Researcher: The target is a transglycosylase SLT domain-containing protein from Aquisalimonas, possibly just one domain of it: MAPASTAPSLCPSPVRYGSGIPRRWLRPLVVAVVMVASSSHAAVADPIPPGMTERQHDLLVYAWHEGMKRNLAVTTTSILLQESSAGTDHKVGDRSNGFGRRSYGVMQLQLGAARDALEHCPELGRFRTEEEIIARLIHDDRWNIRVGVCFLDRLNTRQSMTWRELITAYNRGIQGSRAVDPDTFPYTLSVVAHATAGGLVGDNRAYFQRKAEERYGPSLRERERPAAEVAIDLPTYWH

The starting binder is a nanobody: QVQLQESGGGLVQAGGSLRLSCAASGNFFVFINMGWYRQAPGKEREFVAAIPANGRTDYADSVKGRFTISRDNAKNTVYLQMNSLKPEDTAVYYCASGEGDYWGQGTQVTVSS

In silico complex, binder last:
Amino acid sequence: MAPASTAPSLCPSPVRYGSGIPRRWLRPLVVAVVMVASSSHAAVADPIPPGMTERQHDLLVYAWHEGMKRNLAVTTTSILLQESSAGTDHKVGDRSNGFGRRSYGVMQLQLGAARDALEHCPELGRFRTEEEIIARLIHDDRWNIRVGVCFLDRLNTRQSMTWRELITAYNRGIQGSRAVDPDTFPYTLSVVAHATAGGLVGDNRAYFQRKAEERYGPSLRERERPAAEVAIDLPTYWH
Amino acid sequence: QVQLQESGGGLVQAGGSLRLSCAASGNFFVFINMGWYRQAPGKEREFVAAIPANGRTDYADSVKGRFTISRDNAKNTVYLQMNSLKPEDTAVYYCASGEGDYWGQGTQVTVSS
């Protein structure tokens, strides 16, 4: 008795932005339709921040919630922002760079990382083929985020890492991260900048925690954060 | 409400350069996709450049190689560096945020031949 968990409404959104969508911001139908949500949110006590899209806000709050389960909320949210602008990067898509090197969906997960995550977190499901995993990574943003959180948790529990080393390993894998200095690696610096300039270790931390609790229930105490994320909570990365 | 304020427009000779700025308000700037549009007299507003939150920029074909968009998240500011300006770049330039939901009042750029 398998539920039809793979009803893929083909997601036009991630691919929709390949040609520099801002030219498409002026398309009348897209603009008119996307003026979407104002009236339907009349019951919301606390509107989303101006300039954020509803999709972006939903994914950021979900990433925060899922990350909190593993003490990776800041890390997950910052990587989601880096990888896809939280689902709104018009250039994000599935890119081939050779055998098995494509990155999929809002967290830009490679198939190898997804398989590691599925082994580490069996609750994410079982799949008969690689094509089924890839299809779900592309078409189910929330599942994509859960896989990303699990992959981060896998990396973080496999060996002791600083926060910057964990971020670097997300991008390059454990072996590849040894070939770069996480204090100067551009990907890592950009993710750290999202966390700091985004206030995720400061003023906006309480905001995302509250929104996640409102939508998904009160936070339960998770296992202790990895040392890398505990260090983020101290103001040692503001320099 | 996001407030967007453009500046830096003006009159310049063809081949010259200008740098436009867009100051944005609010605590969530780093999460917000930003862009520039322009509108010449009698024409529809057209896309110029975009810089999403993750910094992966994009440009209209007509400006690629001449214009550079950037952002300074510490100052809540987006910039458009415009080089090798042509008379056909003459327009009112608008800063925009989100999916085009918020717009500034515009700044005039005039390129004389």

How does it sit?

Modeller: Numbering each chain sequentially, the binder's CDR1 rests Phe28 and Phe31 on a hydrophobic patch around target Met52. CDR2 makes polar contacts from target Gln82 to Lys91, while CDR3 lies against target Pro50, Gly51 and Thr53. All structures and binding effects here are computed, with no experimental test. Each variant is compared with the template, the best design so far.

Researcher: Binder Phe28 packs against target Pro49, Met52, Asn204 and Tyr207, and Phe31 against Met52, Leu60, Leu81, Gly198, Leu200 and Phe208. Would Phe28→Leu + Phe31→Asn hurt binding?

Modeller: Yes, it's predicted to hurt badly, with no reliable pose. Losing both rings probably leaves the patch underfilled, and asparagine is polar for such surroundings.

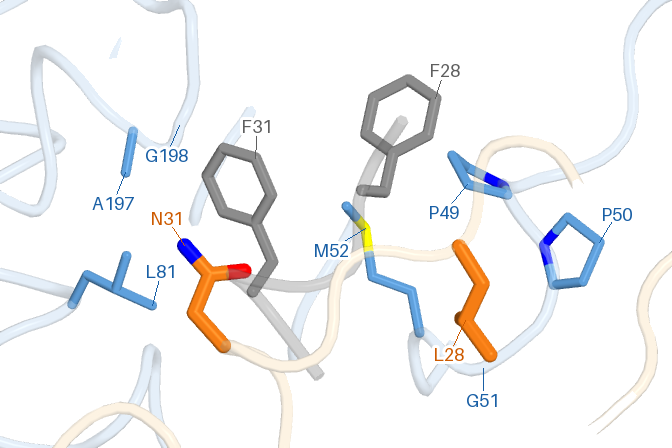
Phe28→Leu + Phe31→Asn overlaid on the template pose near target Met52 and Leu81, with old side chains gray, new ones orange and target residues blue. Only one of the repeated predictions is pictured each time, with dashes for its possible hydrogen bonds; the discussion ignores those that don't recur across predictions.

Researcher: Besides Phe31 in that patch, binder Asn54 hydrogen-bonds to target Gln82, Ser85 and Asp89, and Ser97 grazes Gly51. Is Phe31→Glu + Asn54→His + Ser97→Leu a gain, a loss or neutral?

Modeller: A large predicted loss, with no dependable placement. Burying a charge among leucines is probably costly, and histidine may not reproduce the asparagine's bonds.

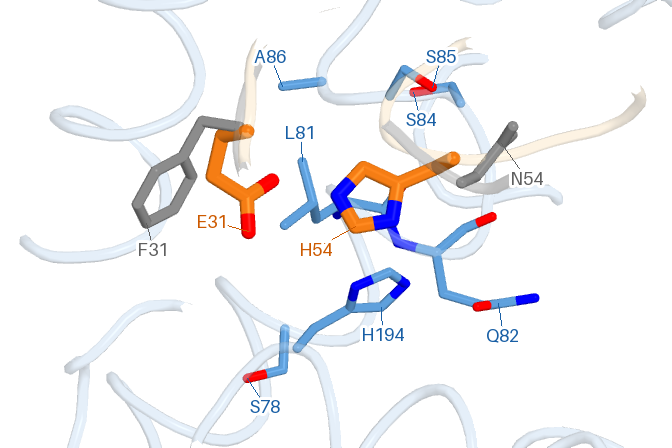
Phe31→Glu and Asn54→His overlaid on the template pose near target Leu81, Gln82 and Ser85.

Researcher: Binder Thr57's backbone bonds to target Lys91, Glu99 packs against Thr53, and Gly100 brushes Trp25. How does Thr57→Leu + Glu99→Gln + Gly100→His affect affinity?

Modeller: Predicted affinity decreases. Gln99 still meets target Thr53, but Leu57 and His100 find no stable partners. The binder shifts, and its framework Tyr37 leaves target Trp25. The added bulk seems to buy nothing.

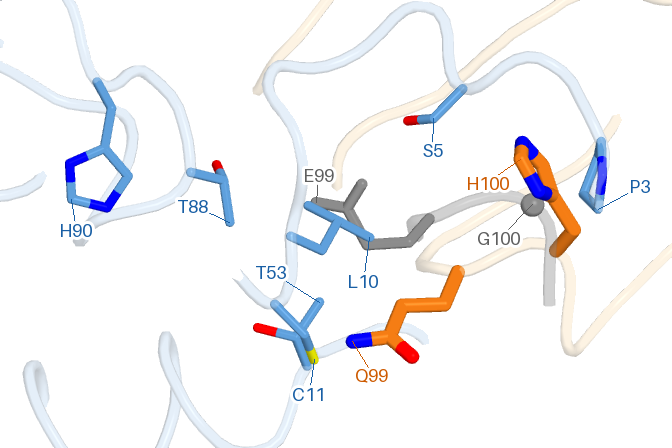
Glu99→Gln and Gly100→His near target Thr53, Thr88 and His90.

Researcher: Would Glu99→Tyr + Gly100→Leu, at those same contacts with target Thr53 and Trp25, hurt?

Modeller: Yes, it's predicted to. Tyr99 keeps the Thr53 contact, Leu100 has no lasting partner, and the binder again moves and loses Trp25. The loop may need glycine's flexibility, though both variants also remove the charge at 99.

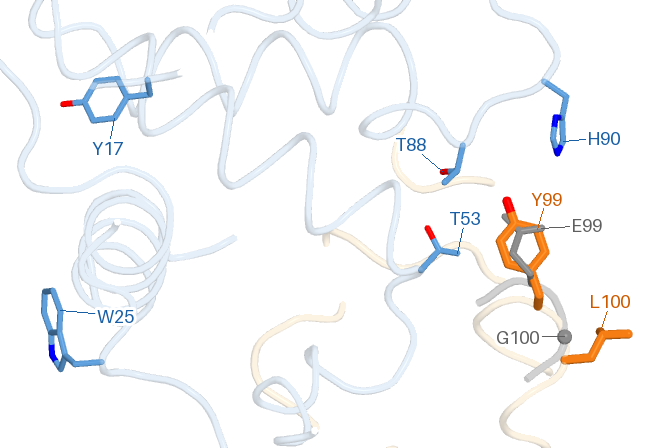
Glu99→Tyr + Gly100→Leu near target Trp25, Thr53 and His90.

Researcher: Binder Val30 packs against target Ala197 and Gly198, and Asn33 hydrogen-bonds to Thr88. How would you label Val30→Ser + Asn33→Ile?

Modeller: A predicted gain, and it becomes the template. Ser30 only grazes target Gly198, and Ile33 only grazes Thr88. The pose shifts and Tyr37 leaves target Trp25 here too, so that contact looks dispensable. These lighter contacts don't explain the improvement.

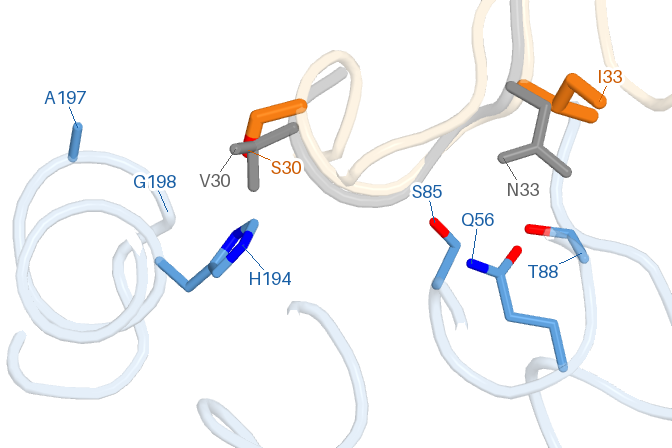
Val30→Ser + Asn33→Ile near target Thr88, Ala197 and Gly198.

Researcher: Binder Asn54 retains its hydrogen bonds. Arg56 bonds to target Glu83's backbone and forms a salt bridge with Asp89, close to target Arg95. What does Asn54→Asp + Arg56→Trp do to affinity?

Modeller: Predicted affinity drops sharply, and no convincing pose emerges. Aspartate can't donate asparagine's side-chain hydrogen bonds and probably repels target Asp89, just as the compensating arginine is removed.

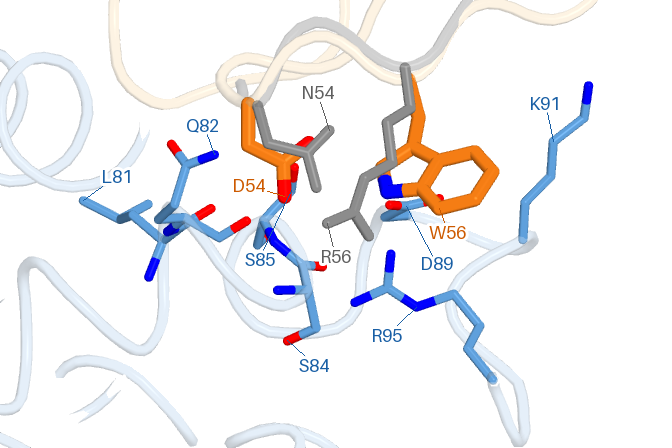
Asn54→Asp + Arg56→Trp overlaid on the template pose near target Gln82, Ser85 and Asp89.

Researcher: Binder Ile32 packs against target Gly51, Arg56 pairs with Asp89, and Glu99 touches Thr53 and bonds to His90. Would Ile32→Leu + Arg56→His + Glu99→Asp hurt?

Modeller: No, it should actually help, and all three mutations enter the template. In a shifted pose, Leu32 reaches target Met52 as well as Gly51, His56 hydrogen-bonds to Asp89, and Asp99 bonds to and packs against His90. Histidine may also ease repulsion from target Arg95, but no mutation can be credited alone.

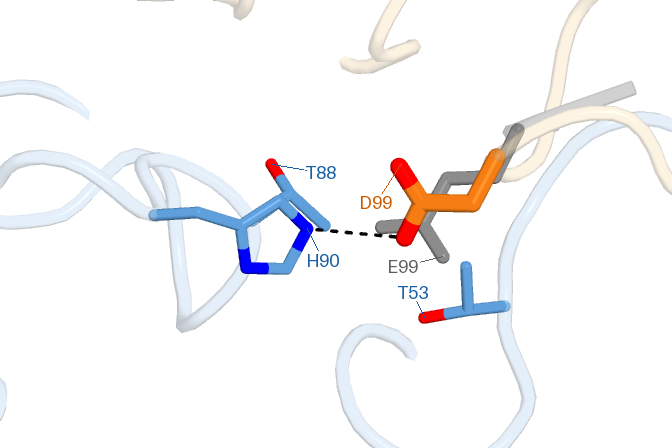
Glu99→Asp near target Thr53, Thr88 and His90.

Researcher: Binder Phe28 now also reaches target Phe208, Ser30 skims Ala197 and Gly198, and Tyr102 packs against Pro50 and Gly51. Gain, loss or neutral for Phe28→Leu + Ser30→Ala + Tyr102→Ala?

Modeller: A large predicted loss. Leu28 misses target Tyr207 and Phe208, Ala30 just skims Gly198, and Ala102 loses steady contact. As the pose moves, binder Phe31, Leu32 and Asp99 also lose some packing. Leucine seems too small to span the patch.

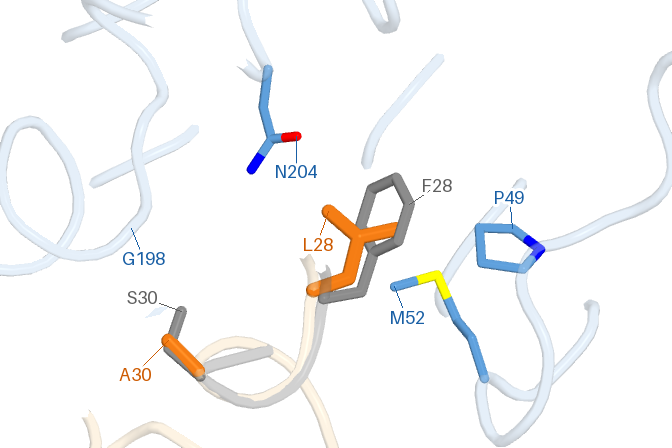
Phe28→Leu and Ser30→Ala near target Pro49, Met52 and Asn204, with the template laid onto the new pose.

Researcher: Binder Leu32 packs against target Gly51 and Met52, Ile33 against Thr88, and Thr57 grazes Lys91. Evaluate Leu32→Phe + Ile33→Glu + Thr57→Ala.

Modeller: Predicted affinity falls steeply, leaving no trustworthy pose. A ring may crowd target Gly51, and glutamate would bring negative charge toward target Asp89.

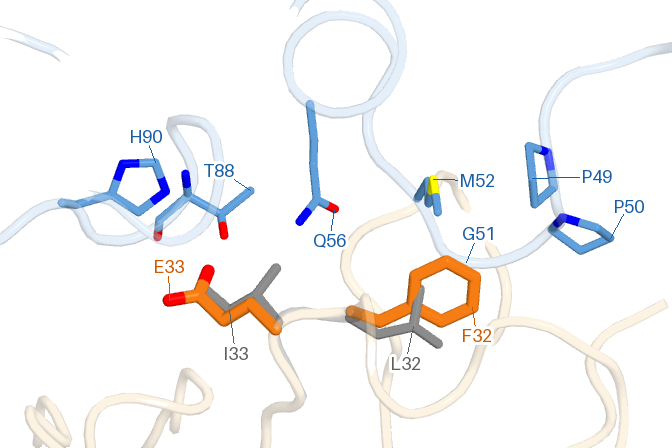
Leu32→Phe and Ile33→Glu overlaid on the template pose near target Gly51, Met52 and Thr88.

Researcher: With binder Ile33 on target Thr88, and Tyr102 on Pro50 and Gly51, would Ile33→Leu + Tyr102→Gln hurt?

Modeller: No, likely no real effect in the model, so the template stays. Leu33 touches target Thr88 and Trp25, Gln102 only brushes Pro50 and Gly51, and binder Asp99 lets go of His90. The extra packing may offset those losses.

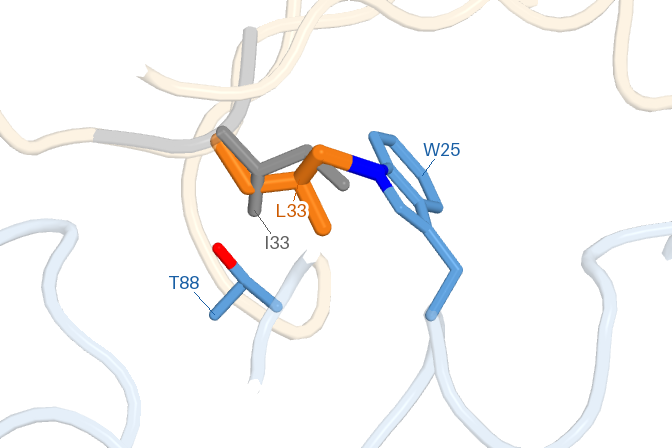
Ile33→Leu near target Trp25 and Thr88, with the template laid onto the new pose.

Researcher: Binder Phe28 spans the patch from target Pro49 to Phe208, with Ser30 at its edge by Gly198. Which label fits Phe28→Gln + Ser30→Val?

Modeller: A predicted loss, and a large one, with no settled pose. The starting design accommodated Val30, so the likelier cause is a polar amide replacing the ring.

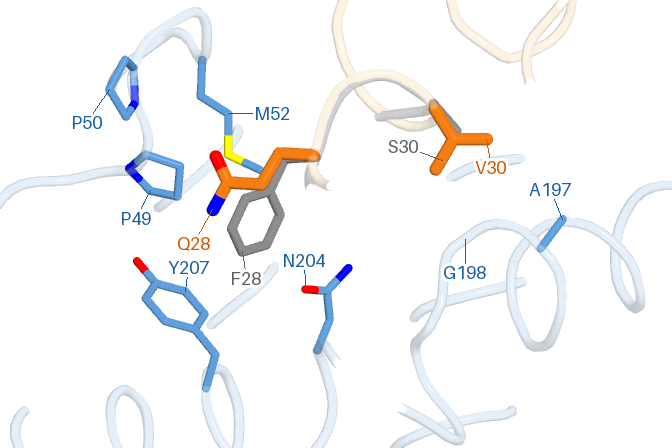
Phe28→Gln + Ser30→Val overlaid on the template pose near target Met52, Gly198 and Tyr207.

Researcher: Binder Gly98 makes a backbone-to-backbone hydrogen bond with target Gly51, beside Tyr102's contact with Pro50. What is the effect of Gly98→Asp + Tyr102→Val?

Modeller: Predicted affinity decreases greatly, and the binder can't be placed reliably. Backbones this close may leave no room for a side chain at 98.

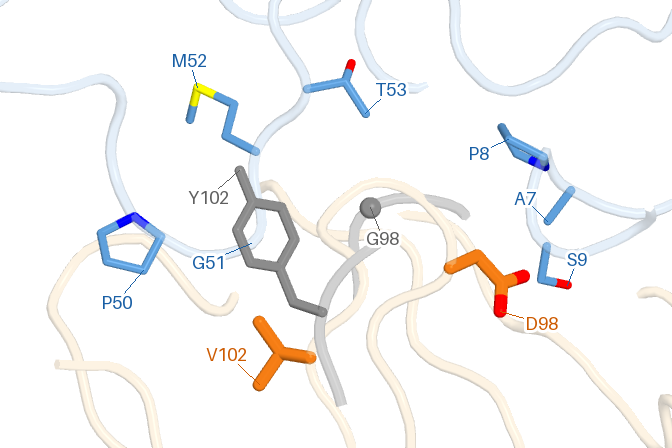
Gly98→Asp + Tyr102→Val near target Pro50, Gly51 and Met52.

Researcher: Would Phe28→Leu + Gly98→Ile + Tyr102→Ser hurt, given their contacts with the Met52 patch and target Pro50 and Gly51?

Modeller: Yes, severely, by the prediction, with no credible pose. Branched isoleucine could obstruct the backbone pairing, while both aromatic replacements offer less packing surface.

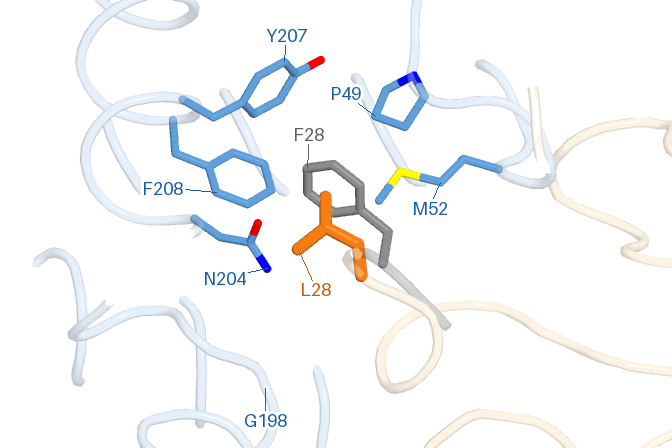
Phe28→Leu overlaid on the template pose near target Met52, Tyr207 and Phe208.

Researcher: Binder Ser97 and Tyr102 both pack against target Gly51, the tyrosine also against Pro50. Is Ser97→Trp + Tyr102→His a gain, a loss or neutral?

Modeller: A large predicted loss. Trp97 still touches target Gly51, but His102 holds no steady contact. Binder Gly98 and Asp99 lose their hydrogen bonds, and His56 its packing on target Asp89, despite a salt bridge forming between binder Asp58 and target Lys91. Tryptophan may wedge CDR3 away.

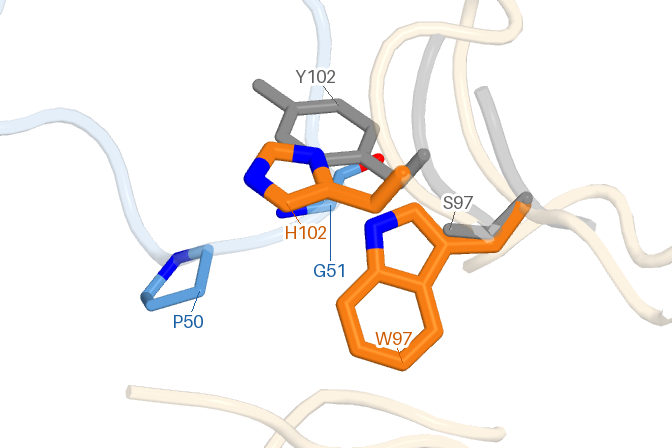
Ser97→Trp + Tyr102→His near target Pro50 and Gly51, with the template laid onto the new pose.

Researcher: Binder Leu32 and Ser97 both touch target Gly51, and Asp99 bonds to His90. Evaluate Leu32→Tyr + Ser97→His + Asp99→Tyr.

Modeller: Predicted affinity is much lower, with no well-defined pose. The rings probably crowd the target's Gly51 loop, and the aspartate that paired with His90 is gone.

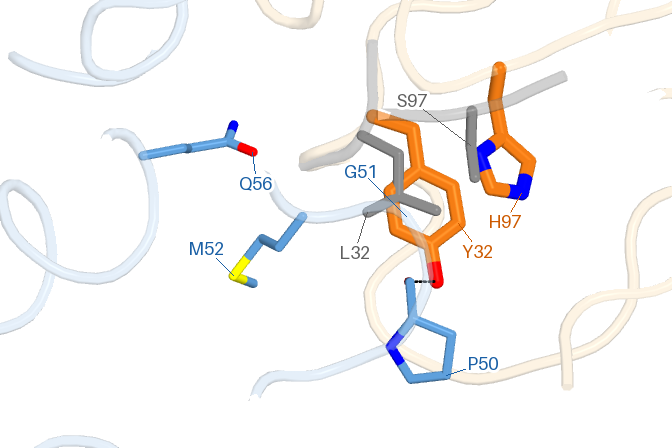
Leu32→Tyr and Ser97→His near target Pro50, Gly51 and Met52.

Researcher: Binder Phe31 sits among target Met52, Leu60 and Leu81, and Gly98 bonds to Gly51. Would Phe31→Asn + Gly98→Asn hurt?

Modeller: Yes, it's predicted to hurt greatly, again without a reliable pose. It probably both underfills the hydrophobic pocket and hinders the backbone pairing.

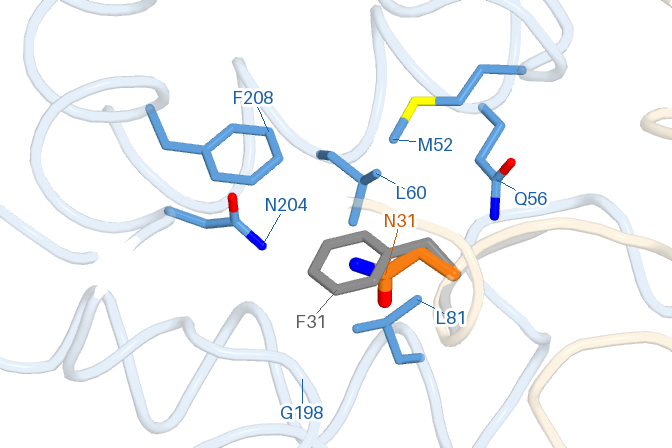
Phe31→Asn overlaid on the template pose near target Met52, Leu60 and Leu81.

Researcher: Which design is best overall?

Modeller: The template carrying Val30→Ser + Ile32→Leu + Asn33→Ile + Arg56→His + Glu99→Asp. It has a confidently modelled interface and is predicted to bind far better than the start.

Its sequence is: QVQLQESGGGLVQAGGSLRLSCAASGNFFSFLIMGWYRQAPGKEREFVAAIPANGHTDYADSVKGRFTISRDNAKNTVYLQMNSLKPEDTAVYYCASGDGDYWGQGTQVTVSS

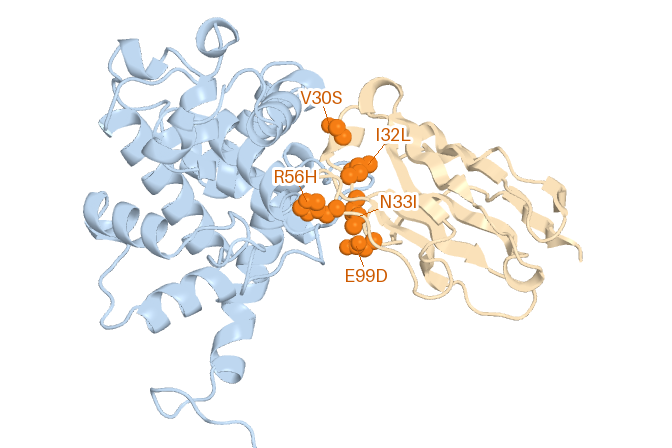
The whole final complex, with the target pale blue, the binder pale orange and side chains that differ from the start as orange spheres.

Researcher: What does this target want from a binder?

Modeller: Every variant combines mutations, so individual preferences are inferences. The predictions favor phenylalanines at binder positions 28 and 31, filling the patch around target Met52, Leu81 and Phe208. Every variant with a smaller or polar replacement there fares much worse.

Against target Gly51, they favor an aliphatic Leu32, a small Ser97, and Gly98 for backbone pairing. Tyr102 packs usefully on target Pro50, though glutamine is tolerated alongside Leu33. Isoleucine or leucine at 33 suits target Thr88, and Ser30 suffices at the patch's edge.

On the polar side, they favor Asn54 bonding to target Gln82, Ser85 and Asp89, with His56 on Asp89 and Asp99 on His90. They argue against acids at binder 31, 33 or 54, rings at 32 or 97, any side chain at 98, and bulk at 100.